# Interface edits in a minibinder against a DUF3024 protein

The target is a DUF3024 domain-containing protein from Alphaproteobacteria.

Target sequence: MYDLRMLYDETVARIEAFDDANGGGVGSYKNKGSCHLYLLETEAPIARLKPTGNGDEVRLGYWSHRRKWEDIDDMGGVVMPLDDALEFIANEAIFWTWT

Starting binder sequence: QEKSKEEKIREDAEELIEFLKEIYSRAIGFIKNGSLNELQYKLYRKMYIDYLDHLKELVIELGGDEDLIKVVKELEDDYDYVFN

Predicted complex (target, then binder):
Amino acid sequence: MYDLRMLYDETVARIEAFDDANGGGVGSYKNKGSCHLYLLETEAPIARLKPTGNGDEVRLGYWSHRRKWEDIDDMGGVVMPLDDALEFIANEAIFWTWT
Amino acid sequence: QEKSKEEKIREDAEELIEFLKEIYSRAIGFIKNGSLNELQYKLYRKMYIDYLDHLKELVIELGGDEDLIKVVKELEDDYDYVFN
Repeated sequence: MYDLRMLYDETVARIEAFDDANGGGVGSYKNKGSCHLYLLETEAPIARLKPTGNGDEVRLGYWSHRRKWEDIDDMGGVVMPLDDALEFIANEAIFWTWT
Repeated sequence: QEKSKEEKIREDAEELIEFLKEIYSRAIGFIKNGSLNELQYKLYRKMYIDYLDHLKELVIELGGDEDLIKVVKELEDDYDYVFN
């Protein structure tokens, strides 16, 4: 019980801290074991971060025109530490262009 | 609210074409600047493939419109140029 709540709270806190450092305006929520990022203003999807269970590693996804989350790579996706994923999302304009 | 199914499919196809051209334009820009890293390459390539596959499905649903088939072939050539 405590562990699940703490893990979610820590992940959300790290996302919120990163968002604050980058000008704000991003919301997040947990869904089916993933964290979904969205624009607060429009509610448009930005990215999906799915914890792998290995430390703070996440698998990065994007919202497709088919209205579903897609992995970055065909071979089970691309994984990286959470902070690296957040930095990539913040610096890659394509996540923000179609929102 | 009286758009036909065909009109909605055609609008979706035109939107996909715009997305594909934008992905191409951004990827080419990064390549010219020497700045397309491995993660960006994987992202742009995956999005392009996903959107192109979706466009091909819509073109089939539209009965294989010759103008759209030509656009698909041009987008496939663009893919090969950038990602291969």

All structures and outcomes described here are computed predictions, and none rests on a binding measurement.

## Trial 1: Y24F/R26I

In binder helix 1, Y24 has no persistent target contact, while R26 lies against target T97 and hydrogen-bonds to it. The pair of edits is disfavored by the calculation, so the starting design remains the current lead. F24 stays out of the interface, and I26 rests on target I94. Losing the hydrogen bond may matter, although neither edit is tested alone.

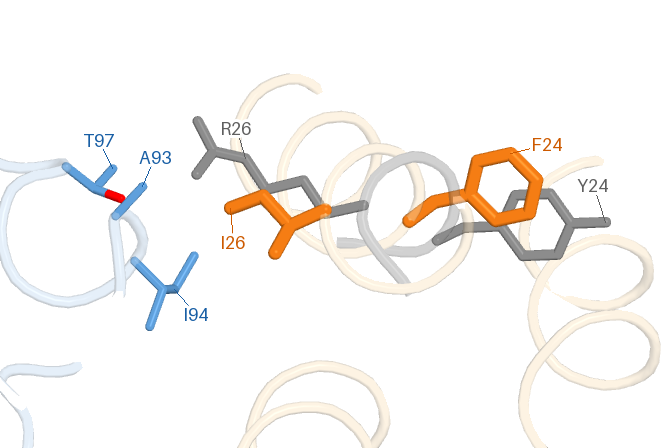
Y24F/R26I near target A93, I94 and T97, with old side chains gray, new ones orange and target residues blue. Each close-up shows one of several predicted models, with close polar atoms joined by dashes; a bond that most other predictions lack is treated as absent in the text.

## Trial 2: L39F/Y51W

In binder helix 2, L39 sits against target V78, M80 and F88, and Y51 against target S64 and H65. The calculation strongly disfavors this combination. The binder can no longer be placed reliably, so no new contacts can be assigned. One or both larger side chains may fail to fit.

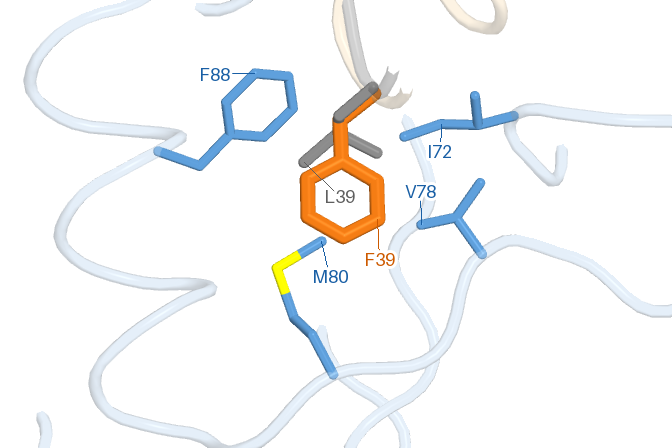
L39F with target I72, V78, M80 and F88.

## Trial 3: Q40K

Binder Q40, in helix 2, touches target F88 and hydrogen-bonds to target E92. The calculation is indifferent to lysine here, and the current lead stands. K40 keeps the F88 contact and forms a salt bridge with E92, apparently an even exchange of polar interactions.

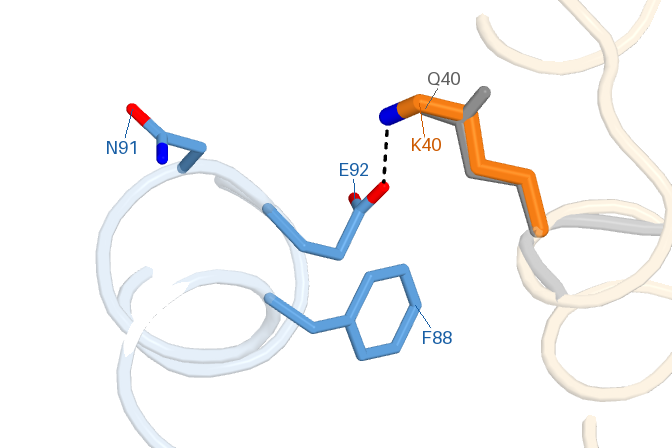
Q40K beside target F88, N91 and E92.

## Trial 4: I23L

I23 of binder helix 1 leans on target W98. Leucine is neither favored nor disfavored, and is not kept. L23 meets target I94 instead, suggesting that one nonpolar contact can replace another. Binder D12 and E15 also lose hold of target H65, with no evident net cost.

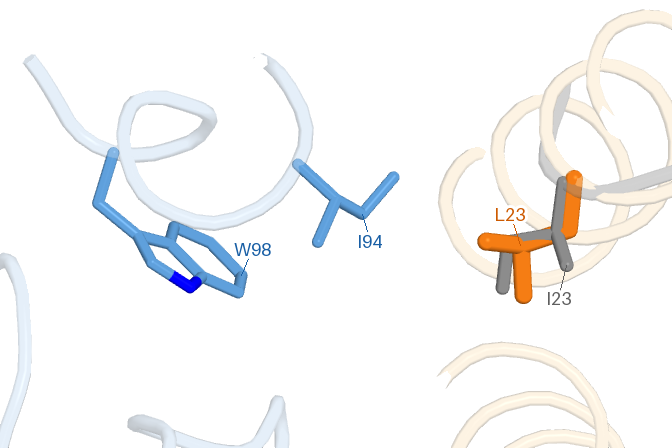
I23L with target I94 and W98.

## Trial 5: K42Y

Binder K42, in helix 2, only grazes target I72, D73 and V78. Tyrosine is strongly disfavored by the calculation. Y42 just brushes I72, and binder D12 and E15 separate from target H65. Since I23L tolerates that same separation, the contacts do not explain the penalty.

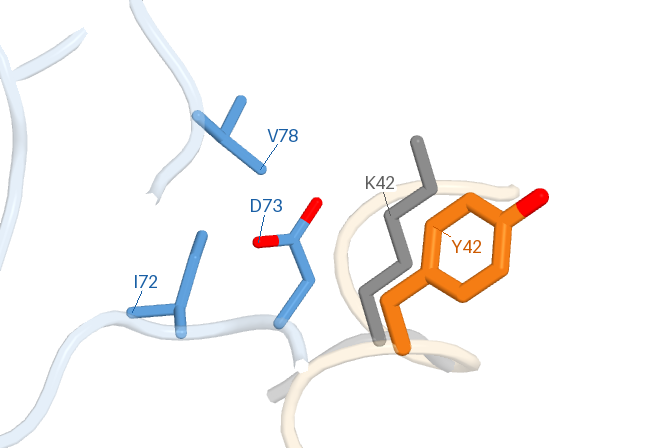
K42Y near target I72, D73 and V78.

## Trial 6: H54Y/E57R

Late in binder helix 2, H54 hydrogen-bonds to target H65 and touches target R66, which forms a salt bridge with binder E57. The calculation disfavors the double edit. Y54 retains only the R66 contact, and R57 puts a positive charge beside that arginine. Repulsion and the lost bonds are plausible contributors.

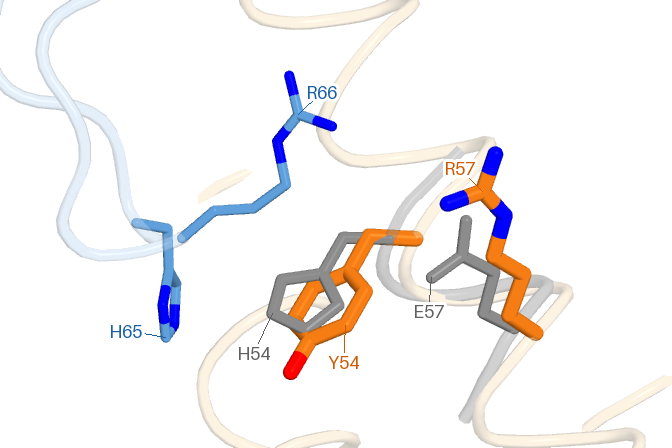
H54Y/E57R opposite target H65 and R66.

## Trial 7: K46S

Midway along binder helix 2, K46 forms a salt bridge with target E70 and lies along target I72, D73 and D74. Serine is favored by the calculation, and K46S enters the current lead. S46 hydrogen-bonds to the backbone of target D73, while its own backbone bonds to target Y62. Binder D50 trades its bond to Y62 for a salt bridge with target R66. A small residue may let the helix settle against the target loop, outweighing the lost salt bridges of binder K46 and R45.

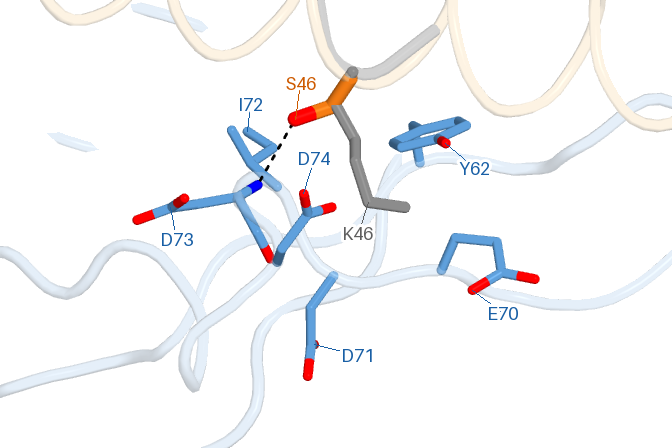
K46S among target Y62, E70, I72, D73 and D74.

## Trial 8: L43F/S46R

In binder helix 2, L43 nestles among target Y62, I72, F88, E92, I94 and F95, and S46 bonds to target Y62 and D73. Together the edits are strongly disfavored. F43 keeps the same neighbors, whereas R46 exchanges the hydrogen bonds for a salt bridge with target E70. Added bulk at either site could disturb the seating of the helix.

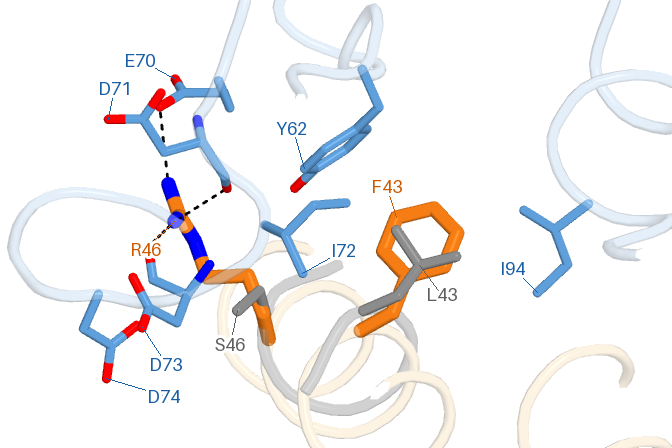
L43F/S46R with target Y62, E70, I72, D73 and I94.

## Trial 9: E22I

Binder E22, in helix 1, rests against target W98. The calculation favors isoleucine, so E22I joins K46S in the current lead. I22 touches the same tryptophan, and no other contacts change. A nonpolar side chain probably suits the indole ring better than a carboxylate does.

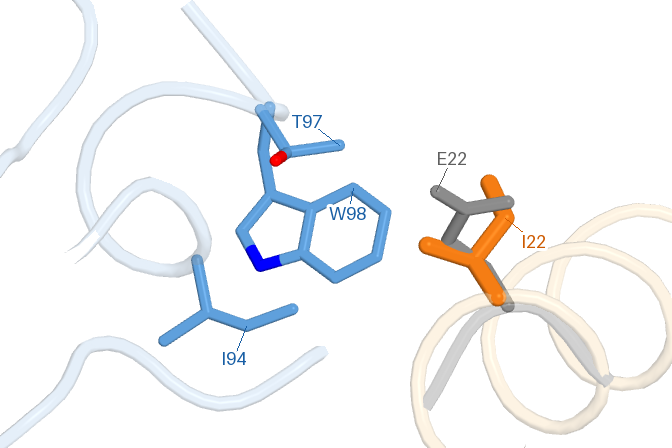
E22I near target I94, T97 and W98.

## Trial 10: E15V/R26N

On binder helix 1, E15 hydrogen-bonds to target H65, while R26 bonds to target T97 and touches target I94. This variant is strongly disfavored by the calculation. V15 makes no lasting contact, N26 scarcely reaches I94, and binder D12, F19 and I22 also lose contacts. The shorter side chains seem to leave helix 1 poorly anchored, though their separate shares are unknown.

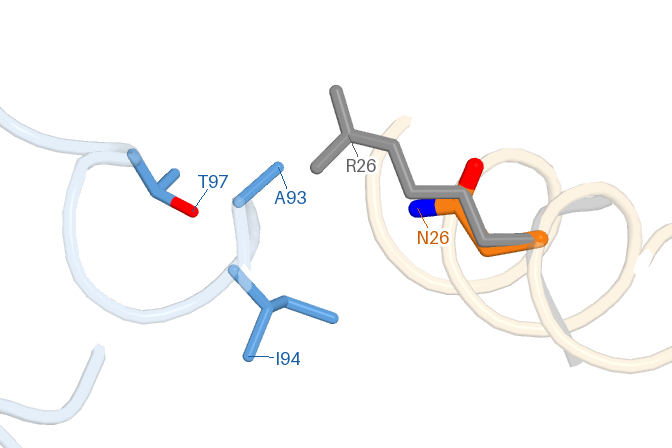
R26N with target A93, I94 and T97.

## Trial 11: L16Y/L39V

Binder L16, in helix 1, touches target H65, and L39, in helix 2, covers target V78, M80 and F88. The calculation disfavors the pair by a wide margin. Both new residues keep those partners, so the contacts offer no clear explanation. Tyrosine might crowd H65, or valine might cover its hydrophobic patch less fully.

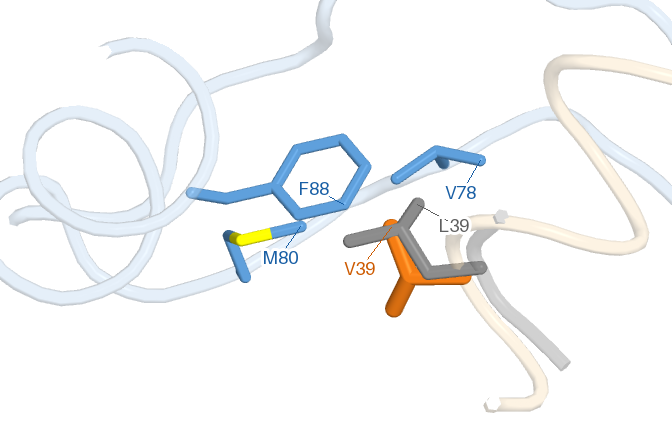
L39V against target V78, M80 and F88.

## Trial 12: L43K

Binder L43 occupies the largely hydrophobic pocket around target Y62, I72, F88, I94 and F95. Lysine is strongly disfavored, and no dependable arrangement of the complex emerges. The likely cause is the cost of burying a charge among nonpolar side chains.

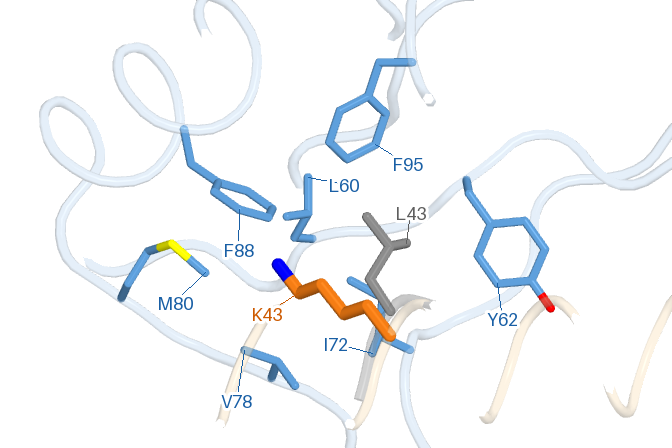
L43K, overlaid on the earlier design's pose, with target L60, Y62, I72, F88 and F95.

## Trial 13: S46K/Y51D

Binder S46 hydrogen-bonds with target Y62 and D73, and binder Y51 lies over target S64 and H65. The combination is disfavored by the calculation. K46 regains its salt bridge with target E70 but lacks the serine's bonds, while D51 bonds to H65 and leaves S64. The result fits a preference for a small residue at 46, but removing the aromatic ring may also count.

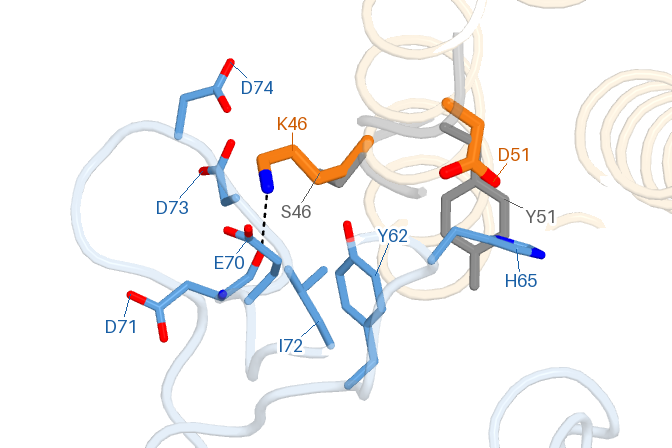
S46K/Y51D with target Y62, H65, E70, D71, I72 and D74.

## Trial 14: D50Q/E57Q

D50 and E57 of binder helix 2 both form salt bridges with target R66, although D50 also sits near the like charge of target E70. The calculation strongly disfavors neutralizing both. Q50 bonds to target Y62 and touches E70, and Q57 has no stable partner. Charge pairing with R66 appears to be worth more than relief from repulsion.

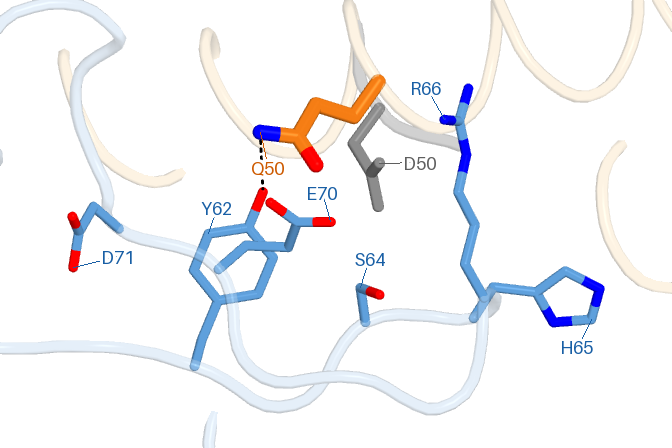
D50Q near target Y62, R66 and E70.

## Trial 15: Q40D

Binder Q40 contacts target F88 and hydrogen-bonds to target E92. Aspartate is disfavored by the calculation. D40 loses both interactions and brings a negative charge close to E92. Given that lysine is tolerated, the site seems to suit a longer side chain that can donate a hydrogen bond.

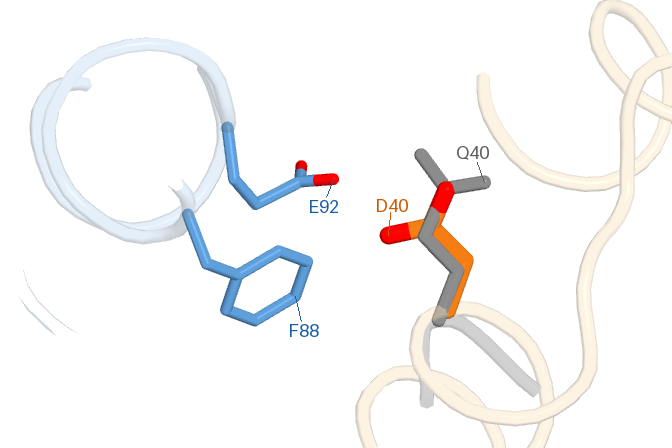
Q40D beside target F88 and E92.

## Trial 16: Y44W

Y44, in binder helix 2, hydrogen-bonds to target E92 and presses against target I94. Tryptophan proves strongly disfavored. The modelled complex is too uncertain to supply contacts, but the larger ring, which lacks the hydroxyl, presumably cannot reproduce the fit of tyrosine.

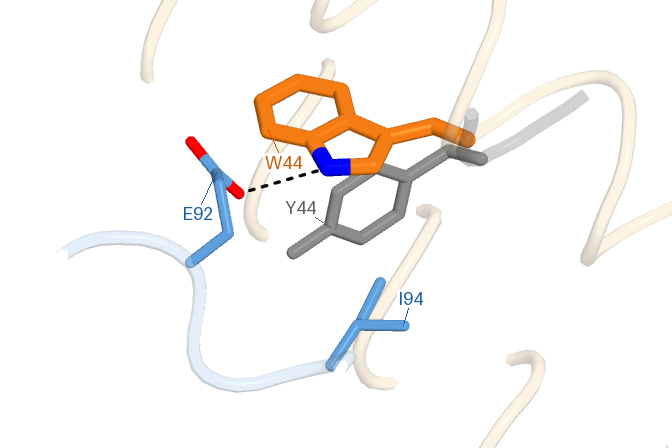
Y44W with target E92 and I94.

## Trial 17: F19S/F30Y

In binder helix 1, F19 touches target H65 and W98, and F30 only skims target E92. The calculation favors this pair, and both edits pass into the current lead. Y30 hydrogen-bonds to E92, S19 keeps only the W98 contact, and binder I23 replaces I22 against that tryptophan. The new hydroxyl bond is a plausible source of the gain, but so is repacking around the smaller serine.

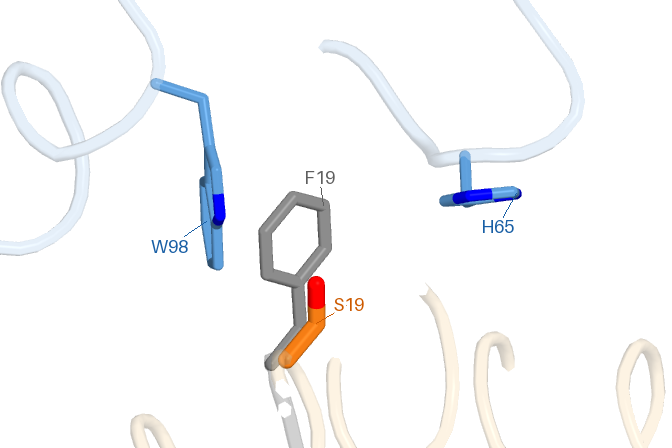
F19S near target H65 and W98.

## Trial 18: L43V

In the current lead, binder L43 contacts target Y62, I72, F88, I94 and F95. Valine is disfavored by the calculation and is not adopted. V43 no longer reaches Y62 or I94, and binder S46 loses its backbone bond to Y62. The shorter side chain probably underfills the pocket.

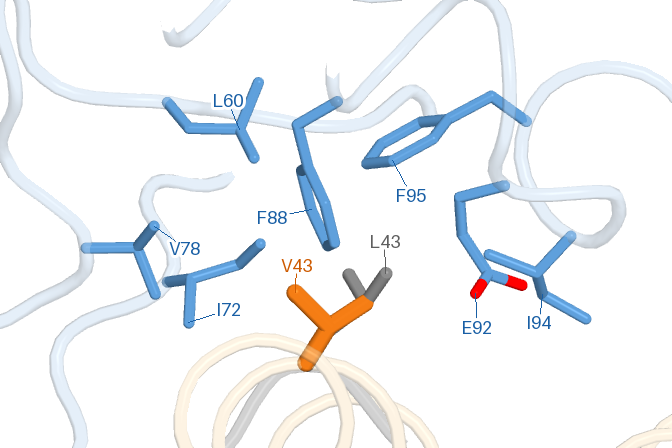
L43V among target I72, F88, I94 and F95.

## The design with F19S/E22I/F30Y/K46S

The best design overall carries K46S, E22I and F19S/F30Y. The calculation strongly favors it over the starting design and predicts its interface with confidence.

Final binder sequence: QEKSKEEKIREDAEELIESLKIIYSRAIGYIKNGSLNELQYKLYRSMYIDYLDHLKELVIELGGDEDLIKVVKELEDDYDYVFN

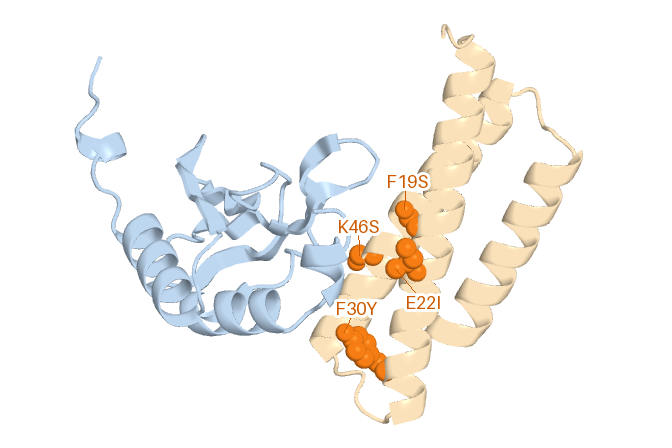
The final complex, with the target pale blue, the binder pale orange and the side chains changed by F19S/E22I/F30Y/K46S as orange spheres.

## What the predictions favor against this target

The predictions favor a closely fitted hydrophobic core on binder helix 2. L43 fills the pocket formed by target Y62, I72, F88, I94 and F95, and is preferred to both valine and lysine. Binder L39 and M47 cover the neighboring nonpolar surface, and Y51 lies over target S64 and H65. At binder position 46, serine is preferred to lysine, even at the price of a salt bridge.

Around this core, the favored side chains complement two target charges. Target E92 takes hydrogen bonds from binder Y30, Q40 and Y44, with lysine an equal alternative at 40. Target R66 pairs with the acidic binder residues D50 and E57, while binder H54 bonds to the adjacent target H65. On helix 1, the predictions favor aliphatic residues near target W98 and appear to favor R26 reaching target T97. The evidence for binder positions 19, 26, 30, 39, 50, 51, 54 and 57 comes only from paired edits.

The clearest things to avoid in the binder are lysine or valine at 43, aspartate at 40, tyrosine at 42 and tryptophan at 44. The paired edits also argue against enlarging the core side chains or removing the acids that face target R66.